Biochemist: The target is an Fe/B12 periplasmic-binding domain-containing protein from Bacillus.

Target sequence: MKSFKENTEMLAKIFGKEDAAKKEIAAVEKDVKALNEKATKSDKKGLVILVNDGQVSAYGPQSRFGIIHDVFGVTPVDPEIKADTHGNKFSFEYILEKNPDYLFVIDRGVVAGGKSSAKQVVENELVSKTNAVKNNNVVYLDANYWYLSAGGLESVSAMVKEVSKGLK

Starting minibinder: SSLSSSNFSREERERLAIEFFDKQAENYEEKGKKREAYFERALFNFGLAIKYNKSIAEKALENIRRKYDDEIASIARSAFEEAERRNQ

Predicted starting complex, target first:
């Protein structure tokens, strides 16, 4: 967030867009603050997974997708996860054991030329037993923003809105 | 920063944009050549630059293509093209 803001402000100065950038930054910061307050007041815990060809990787604080915990304020069901880019490191049994209240799903297959498999993972006999699936708290995140990374302020705003909408 | 107001001429904006993106390419070489980190930053920054003034953003990309090797130029071009797709 700090680096994102600094780069935006510098480019805005170069291009004479300071007023537009200031408004856009303020809007994003307002939405992030609102989401953070909503998420931190909840007693519910979330898990972020990347799905690739039916296989699952889990991500925690300070990881590639850690902004959900580090900035947006969703309490991690497992704060000790270290990021790993290799698939199938985390089993479906792991997901059930941690039993998240929210499951945030990024499907790499949708944007990487593979097959979409998020539904297959969520409907798995073990994953389907989690509080997240039972309570319809599976949040499908747009892999264009989350996997391919943000392409500007609009992308960050969309990511905030996706998570906020998912936190019923 | 104490940069002056947004009253830069077109030529000054081109120079400053070129310098901004050049510093990022230079940092890639100095910071251990982390391809994904450079791509992600380039995608974000070119996305803003294209939105603000695409022709100036194109000059910044062209400077990288002329000044840096094929590795850096390829990453920057890929980021620019993806940023274009997202702005469309």
């Amino acid at each position: 967030m700090k680096s994102f803001k600094e780069n935006t402000e510098m480019l805005a100065k170069i291009f004479g867009k300071e007023d537009a950038a200031k408004k856009e930054i303020a809007a994003v910061e307002k939405d992030v603050k609102a989401l953070n307050e909503k998420a931190t007041k909840s007693d519910k815990k979330g898990l972020v997974i990347l799905v690739n060809d039916g296989q699952v990787s889990a991500y925690g604080p300070q990881s590639r997708f850690g902004i959900i915990h580090d900035v947006f304020g969703v309490t991690p069901v497992d704060p000790e996860i270290k990021a790993d880019t290799h698939g199938n490191k985390f089993s479906f049994e792991y997901i059930l054991e941690k039993n998240p209240d929210y499951l945030f799903v990024i499907d790499r297959g949708v944007v990487a030329g593979g097959k979409s498999s998020a539904k297959q993972v969520v409907e798995n006999e073990l994953v389907s037993k989690t509080n997240a699936v039972k309570n319809n708290n599976v949040v499908y995140l747009d892999a264009n923003y989350w996997y391919l990374s943000a392409g500007g302020l609009e992308s960050v705003s969309a990511m905030v809105k996706e998570v906020s909408k998912g936190l019923k | 920063s104490s940069l002056s107001s947004s009253n830069f001429s077109r030529e000054e904006r081109e120079r400053l944009a070129i310098e901004f993106f050049d510093k990022q390419a230079e940092n890639y070489e100095e910071k251990g050549k982390k391809r994904e980190a450079y791509f992600e930053r380039a995608l974000f920054n070119f996305g803003l630059a294209i939105k603000y003034n695409k022709s100036i953003a194109e000059k910044a990309l062209e400077n990288i293509r002329r000044k840096y090797d094929d590795e850096i130029a390829s990453i920057a071009r890929s980021a620019f093209e993806e940023a274009e797709r997202r702005n469309q």

Structural biologist: All the structures and effects on binding here are computed, not measured.

Biochemist: The first step edits the binder with Phe20→Leu, Phe44→Leu, Tyr52→Lys and Arg86→Met. Does that improve binding, or is it a liability?

Structural biologist: It's a large predicted liability, with no reliable placement on the target. In the starting design, Phe20 in helix 1 rests against the target's Asn7, Met10, Leu11 and Ile14. In helix 2, Phe44 meets target Phe4, Ala150 and Gly152, while Tyr52 covers Leu11, Ala12, Phe15 and Lys17. Arg86 in helix 4 hydrogen-bonds to the target backbone. Removing the aromatic rings plausibly strips away too much nonpolar contact. The starting design remains the template, our best so far.

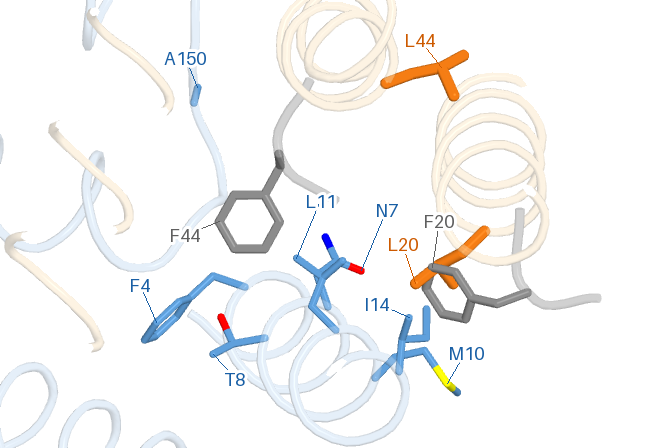
Phe20→Leu and Phe44→Leu near target Phe4, Leu11 and Ile14, with old side chains gray, new ones orange and target residues blue. Only one of the repeated predictions is pictured each time, with dashes for its possible hydrogen bonds; the description keeps to bonds found in a majority of the models.

Biochemist: Could Arg13→Tyr, Glu40→Gln and Ile56→Trp strengthen binding?

Structural biologist: No, predicted binding falls sharply, and the pose becomes uncertain. The binder's Arg13 lies along target Ile14 and Phe15 and hydrogen-bonds to the Phe15 backbone. Ile56, in helix 3, also touches that phenylalanine, and Glu40 sits against target Ser149. Two bulky rings might crowd Phe15, but I can't separate the edits.

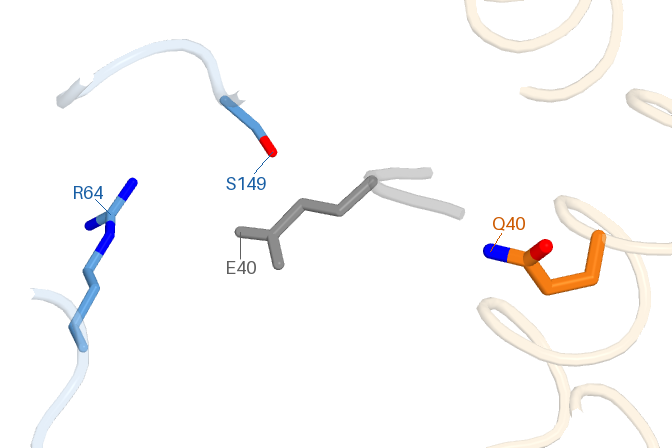
Glu40→Gln, overlaid on the template's pose, near target Arg64 and Ser149.

Biochemist: Rate Glu36→Asp: helps, hurts, or neutral?

Structural biologist: Neutral, by prediction, so the template stays. Neither acid makes lasting contact with the target from this spot in helix 2, and the charge is conserved. Binder Asn45 loses contact with target Asn7, apparently at little cost.

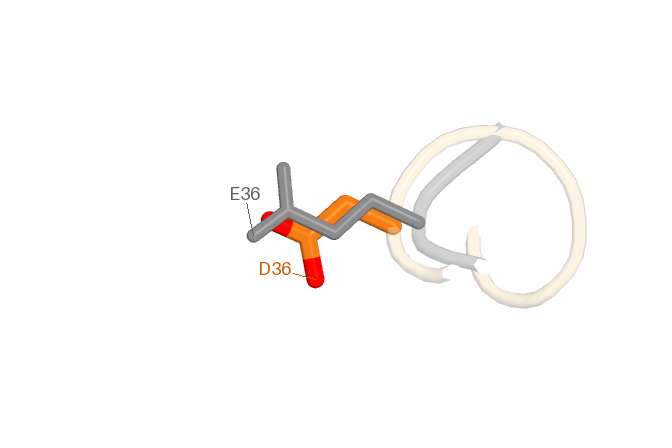
Glu36→Asp, with no target residue close enough to draw.

Biochemist: Where should a variant with Ser6→Tyr, Glu40→Leu, Phe44→Arg and Ile56→Met rank against the template?

Structural biologist: Far below it in predicted binding, without a trustworthy pose. Tyrosine replaces a loop serine that hydrogen-bonds to target Glu18, leucine puts a nonpolar group by target Ser149, and methionine changes a contact with target Phe15. My main suspect is Arg44, which brings a charge to the uncharged patch around target Phe4 and Gly152, though it isn't tried alone.

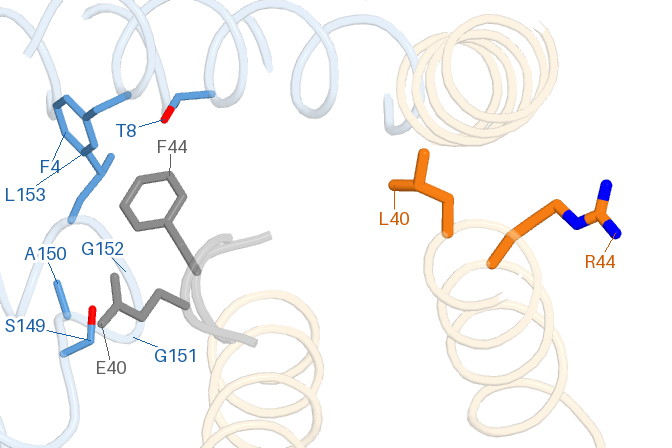
Phe44→Arg and Glu40→Leu, overlaid on the template's pose, near target Phe4, Ser149 and Gly152.

Biochemist: Is Lys51→His an improvement or a liability?

Structural biologist: A large liability in the prediction: this edit alone leaves no convincing complex. Lys51, on the binder's helix 2, forms a salt bridge with target Glu24. Histidine is shorter and mostly uncharged at neutral pH, so I infer that the site needs lysine's reach, its charge, or both.

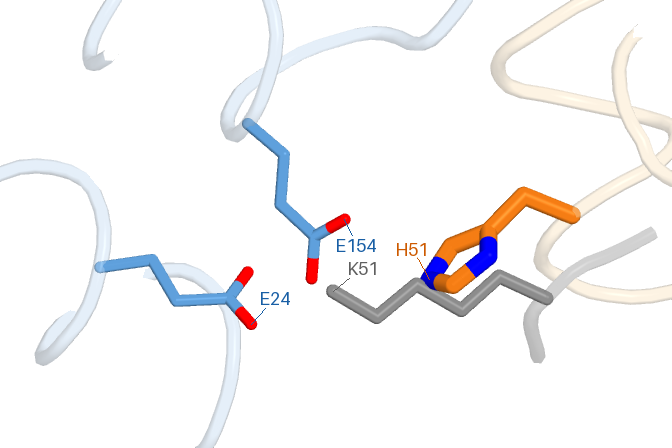
Lys51→His near target Glu24 and Glu154.

Biochemist: Could Leu3→Arg, Phe44→Met, Leu48→Ala and Tyr52→Phe boost binding?

Structural biologist: No, they are expected to weaken it. Arg3 gives up the leucine's contact with target Met10. Met44 trades target Phe4 and Ala150 for Asn7 and Gly151. Ala48 only grazes target Leu11, where leucine also reached Thr8 and Leu153. Phe52 keeps the tyrosine's partners and adds target Ala21. Elsewhere, binder Ser5 gains a hydrogen bond to target Glu18, but Arg13 loses its bond to the target backbone. Thinner nonpolar packing may account for the decline.

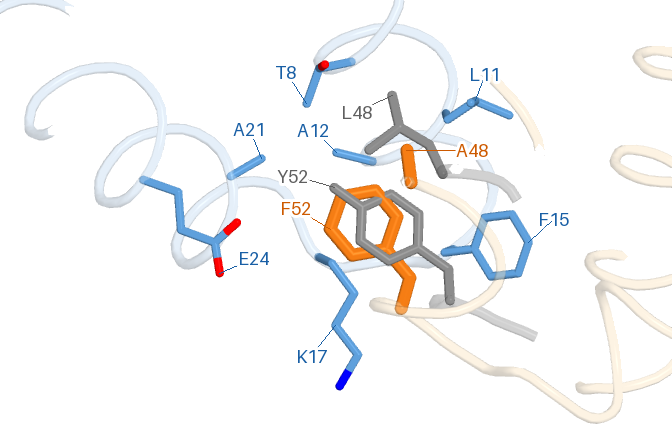
Tyr52→Phe and Leu48→Ala near target Thr8, Leu11, Phe15 and Ala21.

Biochemist: How would you rate Phe20→Asn, Arg41→Gln and Tyr52→Arg?

Structural biologist: They hurt predicted binding badly, and no dependable pose emerges. The binder's Arg41 has no regular partner on the target, but Phe20 and Tyr52 both cover target Leu11 and its neighbors. A small amide and a charged side chain are probably poor substitutes on that greasy helix face.

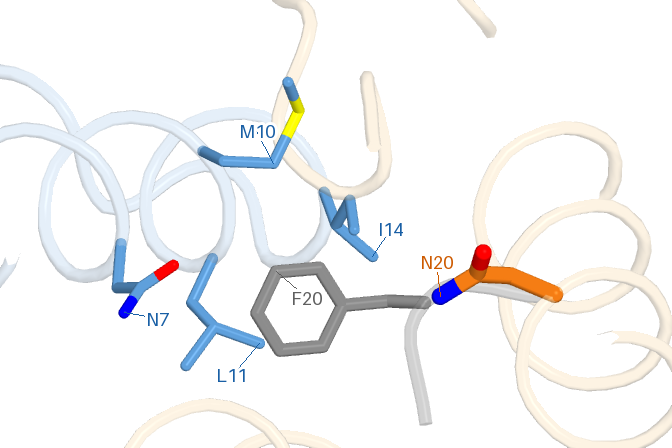
Phe20→Asn, overlaid on the template's pose, near target Asn7, Met10, Leu11 and Ile14.

Biochemist: How should Phe44→Trp, Ala49→Ile and Arg86→Pro rank?

Structural biologist: Far below the template, with the predicted docking in doubt. Tryptophan needs more room by target Phe4 and Gly152, as does isoleucine where Ala49 meets target Phe15. Proline removes the side chain that bonds to the backbone of target Asn144 and Ser149, and it may disturb the binder's helix 4. Any of these could contribute.

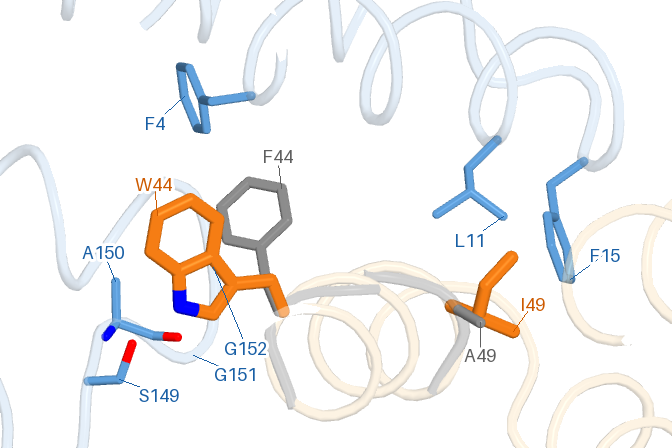
Phe44→Trp and Ala49→Ile, overlaid on the template's pose, near target Phe4, Phe15 and Gly152.

Biochemist: Do Glu40→Gln, Leu43→Ser and Leu48→Thr improve binding, or are they a liability?

Structural biologist: They improve predicted binding, and this becomes the template. Where Glu40 simply rested on target Ser149, Gln40 hydrogen-bonds to it and to the backbone of target Trp146. An amide can donate hydrogen bonds as well as accept them, which may suit this site. Ser43 touches target Ala150, whereas leucine touched Gly151, and Thr48 retains only target Leu11.

Nearby, binder Phe44 picks up target Leu153 and Glu82 meets target Leu148, while Arg86 loses its bonds to the target backbone. Smaller side chains may let helix 2 settle differently, but the credit belongs to the set. Gln40 also appeared in the second step, so its companions there look more suspect.

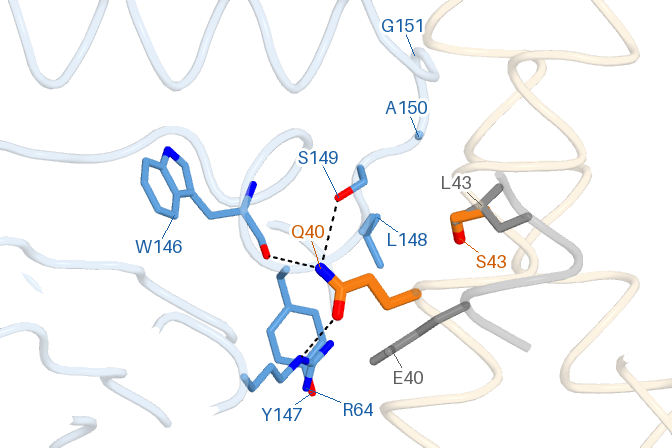
Glu40→Gln and Leu43→Ser near target Trp146, Ser149, Ala150 and Gly151.

Biochemist: Could Phe20→Leu, Phe39→Gln and Phe44→Tyr tighten binding?

Structural biologist: No, a steep drop is predicted, with no clear binding arrangement. Leu20 again removes the ring over target Met10, Leu11 and Ile14. Gln39 makes a contact with target Leu148 polar, and Tyr44 adds a hydroxyl near target Phe4 and Leu153. Burying polar groups without partners is costly, which could be the trouble here.

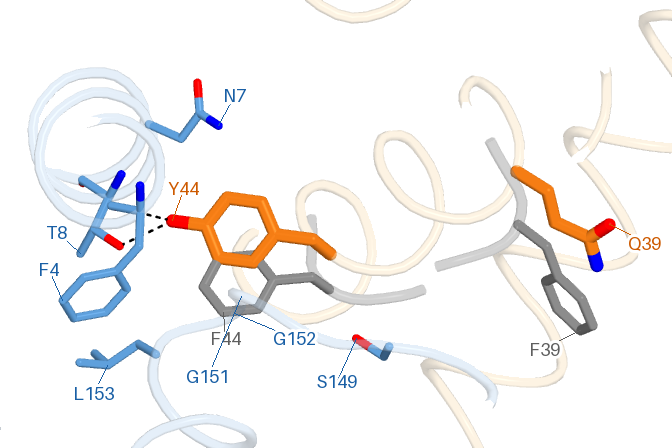
Phe44→Tyr and Phe39→Gln, with target Phe4, Gly152 and Leu153.

Biochemist: Do Leu16→Ala, Gln40→Leu and Ala49→Ser help, hurt, or neither?

Structural biologist: They hurt greatly in the prediction, leaving the binder's position unresolved. Alanine shortens the side chain that meets target Ile14, and serine puts a hydroxyl against target Phe15. Leucine's side chain cannot make Gln40's hydrogen bonds to target Trp146 and Ser149. Each is a plausible cost.

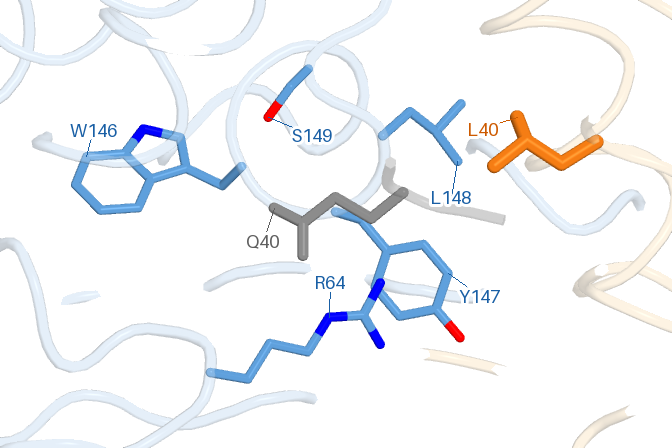
Gln40→Leu, overlaid on the template's pose, near target Arg64, Trp146 and Ser149.

Biochemist: Where does the variant with Arg13→Lys, Phe20→Met, Phe21→Leu and Ala83→Asp rank?

Structural biologist: Far below the template in expected binding, and its pose can't be trusted. Helix 1 loses the rings of Phe20 and Phe21, both against target Leu11, along with the arginine that now bonds to the backbone of target Ile14. Asp83 adds a charge where alanine just brushes target Ala150. These swaps in helix 1 look conservative, but they may not preserve the shape it needs.

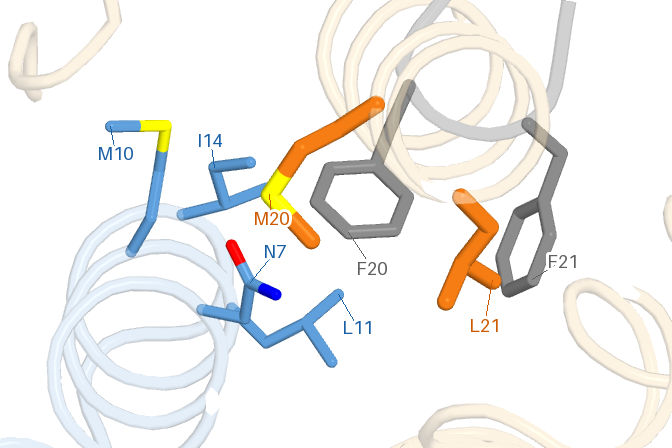
Phe20→Met and Phe21→Leu near target Met10, Leu11 and Ile14.

Biochemist: Is Glu82→Ala a gain or a liability?

Structural biologist: Neither; it's predicted to be neutral, and we keep the template. Glu82 in helix 4 leans on target Leu148, while alanine only skims target Ala150. Binder Gln40 also loses its bond to the backbone of target Trp146, so neither interaction seems essential.

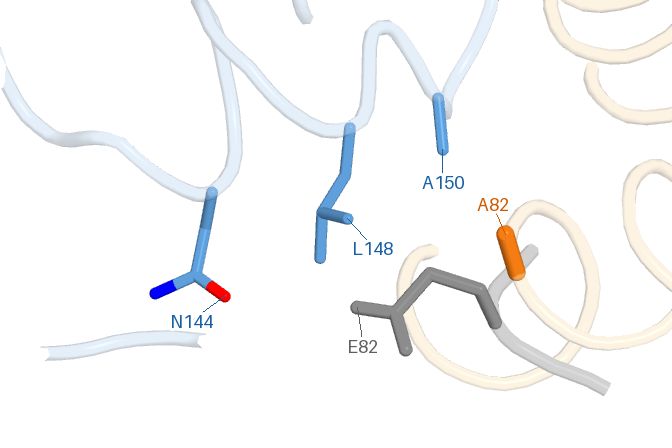
Glu82→Ala near target Asn144, Leu148 and Ala150.

Biochemist: Could Ala49→Met boost binding?

Structural biologist: No, it likely reduces it. Methionine reaches target Leu11 as well as Phe15, but the modelled binder shifts. Its Ala17, Phe20 and Phe21 lose contact with target Phe15, Ile14 and Leu11, respectively, and its Arg41 comes near the similarly charged target Arg64. New links from Gln24 to target Asn7 and from Lys51 to target Glu154 don't appear to compensate. I infer that the larger side chain wedges helix 1 away.

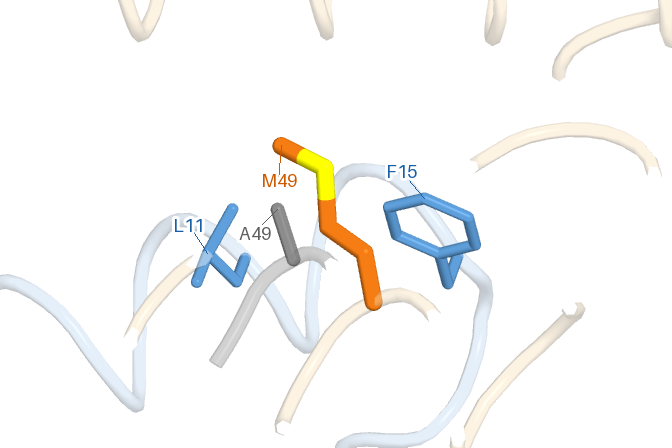
Ala49→Met beside target Leu11 and Phe15.

Biochemist: What's your rating for Ser6→Ala?

Structural biologist: Neutral for predicted binding, so it isn't carried forward. In this template, the binder's Ser6 makes only glancing contact with target Lys13, Gly16 and Glu18, and alanine makes none that persists. There seems to be little to lose in that loop position. Gln40's bond to target Trp146 disappears again without an evident penalty.

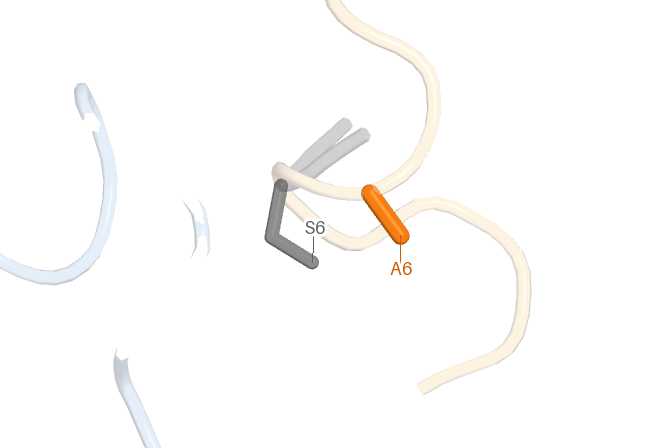
Ser6→Ala, with the template overlaid on the new pose and no target residue close enough to draw.

Biochemist: How should Arg13→Met, Ala17→Leu, Ser43→Thr and Ala49→Leu rank against the template?

Structural biologist: Far below it, with no credible predicted complex. The binder's Ala17 and Ala49 both sit against target Phe15, so two leucines probably overfill that space. Met13 also lacks arginine's hydrogen-bonding group, and Thr43 adds bulk beside target Ala150, so crowding at Phe15 is only one candidate.

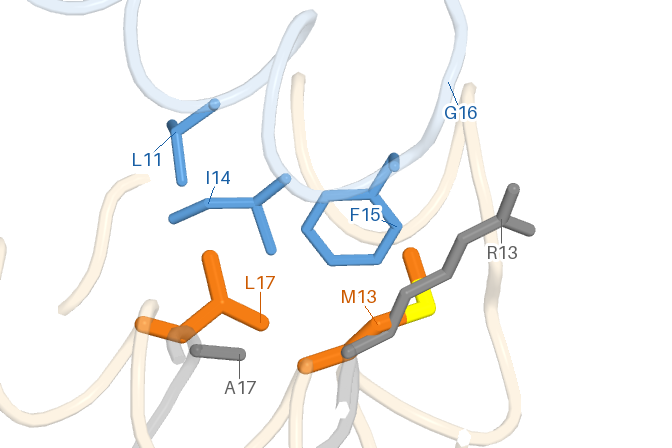
Arg13→Met and Ala17→Leu, overlaid on the template's pose, near target Ile14 and Phe15.

Biochemist: Does Arg86→Trp improve binding, or is it a liability?

Structural biologist: It improves predicted binding and gives us a new template. Arg86 was lying against target Asn144, Tyr145 and Ala150. Tryptophan lets go of Asn144, keeps the other two, spreads over Gly151, Glu154 and Ser155, and hydrogen-bonds to Glu154. Binder Lys51 gains a salt bridge to that glutamate too. This edit stands alone, and the likely explanation is that indole offers both a broad packing surface and a hydrogen-bond donor.

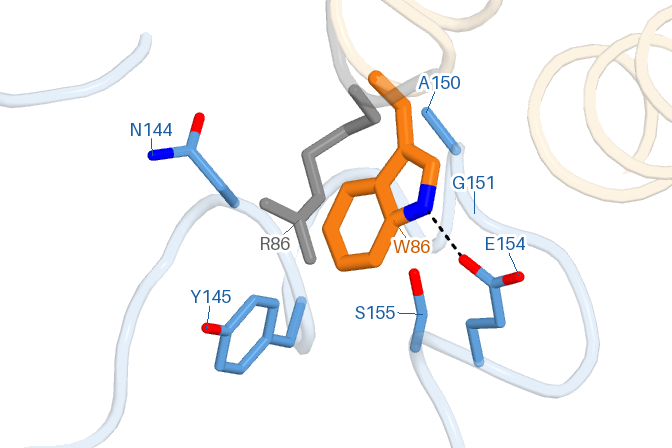
Arg86→Trp near target Tyr145, Ala150, Gly151, Glu154 and Ser155.

Biochemist: Could Glu36→Asp, Ala37→Glu, Phe39→Leu and Asn87→Arg strengthen binding?

Structural biologist: Yes, they are predicted to, and all are kept. Unlike in the starting design, Glu36 by now forms salt bridges with target Arg64 and Arg108 and a hydrogen bond with Tyr147. Asp36 gives up Arg108 but keeps the other links, packs against Arg64 and Tyr147, and adds a backbone hydrogen bond with Arg64. Leu39 preserves the contact with target Leu148, and position 37 stays free of the target.

Arg87 forms a salt bridge with target Glu154, where asparagine had no partner. That and the closer fit of Asp36 are plausible sources of the gain, though neither is isolated here.

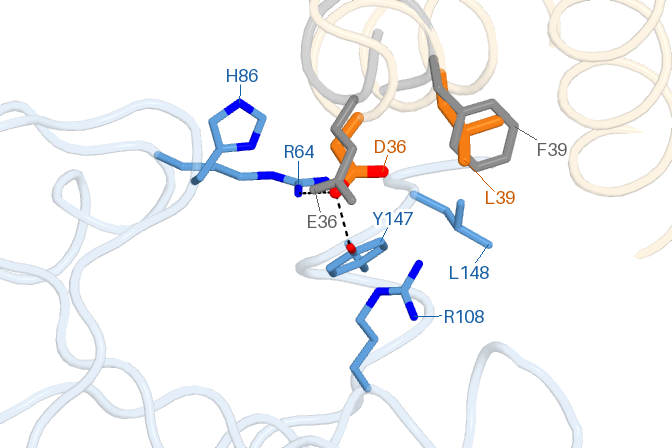
Glu36→Asp and Phe39→Leu near target Arg64, Arg108, Tyr147 and Leu148.

Biochemist: Which design comes out best overall?

Structural biologist: That one, with a confidently modelled interface and far better predicted binding than the start. It carries Glu36→Asp, Ala37→Glu, Phe39→Leu, Glu40→Gln, Leu43→Ser, Leu48→Thr, Arg86→Trp and Asn87→Arg.

Final sequence: SSLSSSNFSREERERLAIEFFDKQAENYEEKGKKRDEYLQRASFNFGTAIKYNKSIAEKALENIRRKYDDEIASIARSAFEEAERWRQ

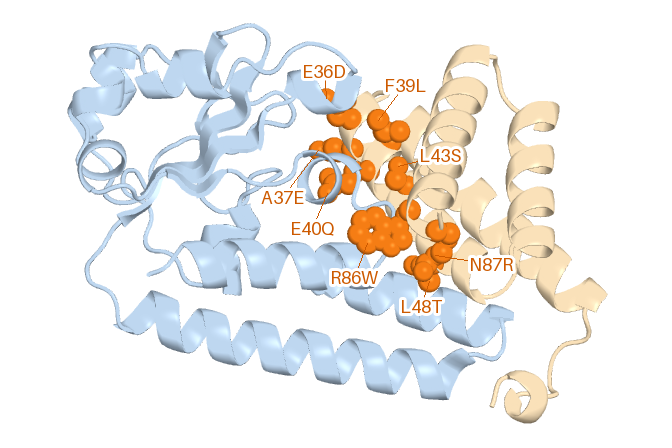
The whole final complex, with the target pale blue, the binder pale orange and side chains that differ from the start as orange spheres.

Biochemist: So what does this target want from a binder?

Structural biologist: The predictions favor aromatic cover for the target's Phe4, Leu11, Ile14 and Phe15, supplied by binder Phe20, Phe21, Phe44 and Tyr52, with Leu16 and Arg13 alongside. Every variant that replaces one of these fares worse, though always with other edits present. Against target Phe15, they favor alanine at binder position 49, and probably at 17.

Along the target's stretch from Tyr145 to Ser155, they favor tryptophan at binder position 86 and, as a group, glutamine at 40 with small side chains at 43 and 48. Charges should complement the target: Lys51 facing Glu24 and Glu154, Arg87 facing Glu154, and Asp36 facing Arg64. Binder positions 6 and 82 tolerate alanine. The predictions argue against crowding target Phe15, putting polar or charged groups in place of the binder's core aromatic rings, and giving up the long, positive side chain at position 51.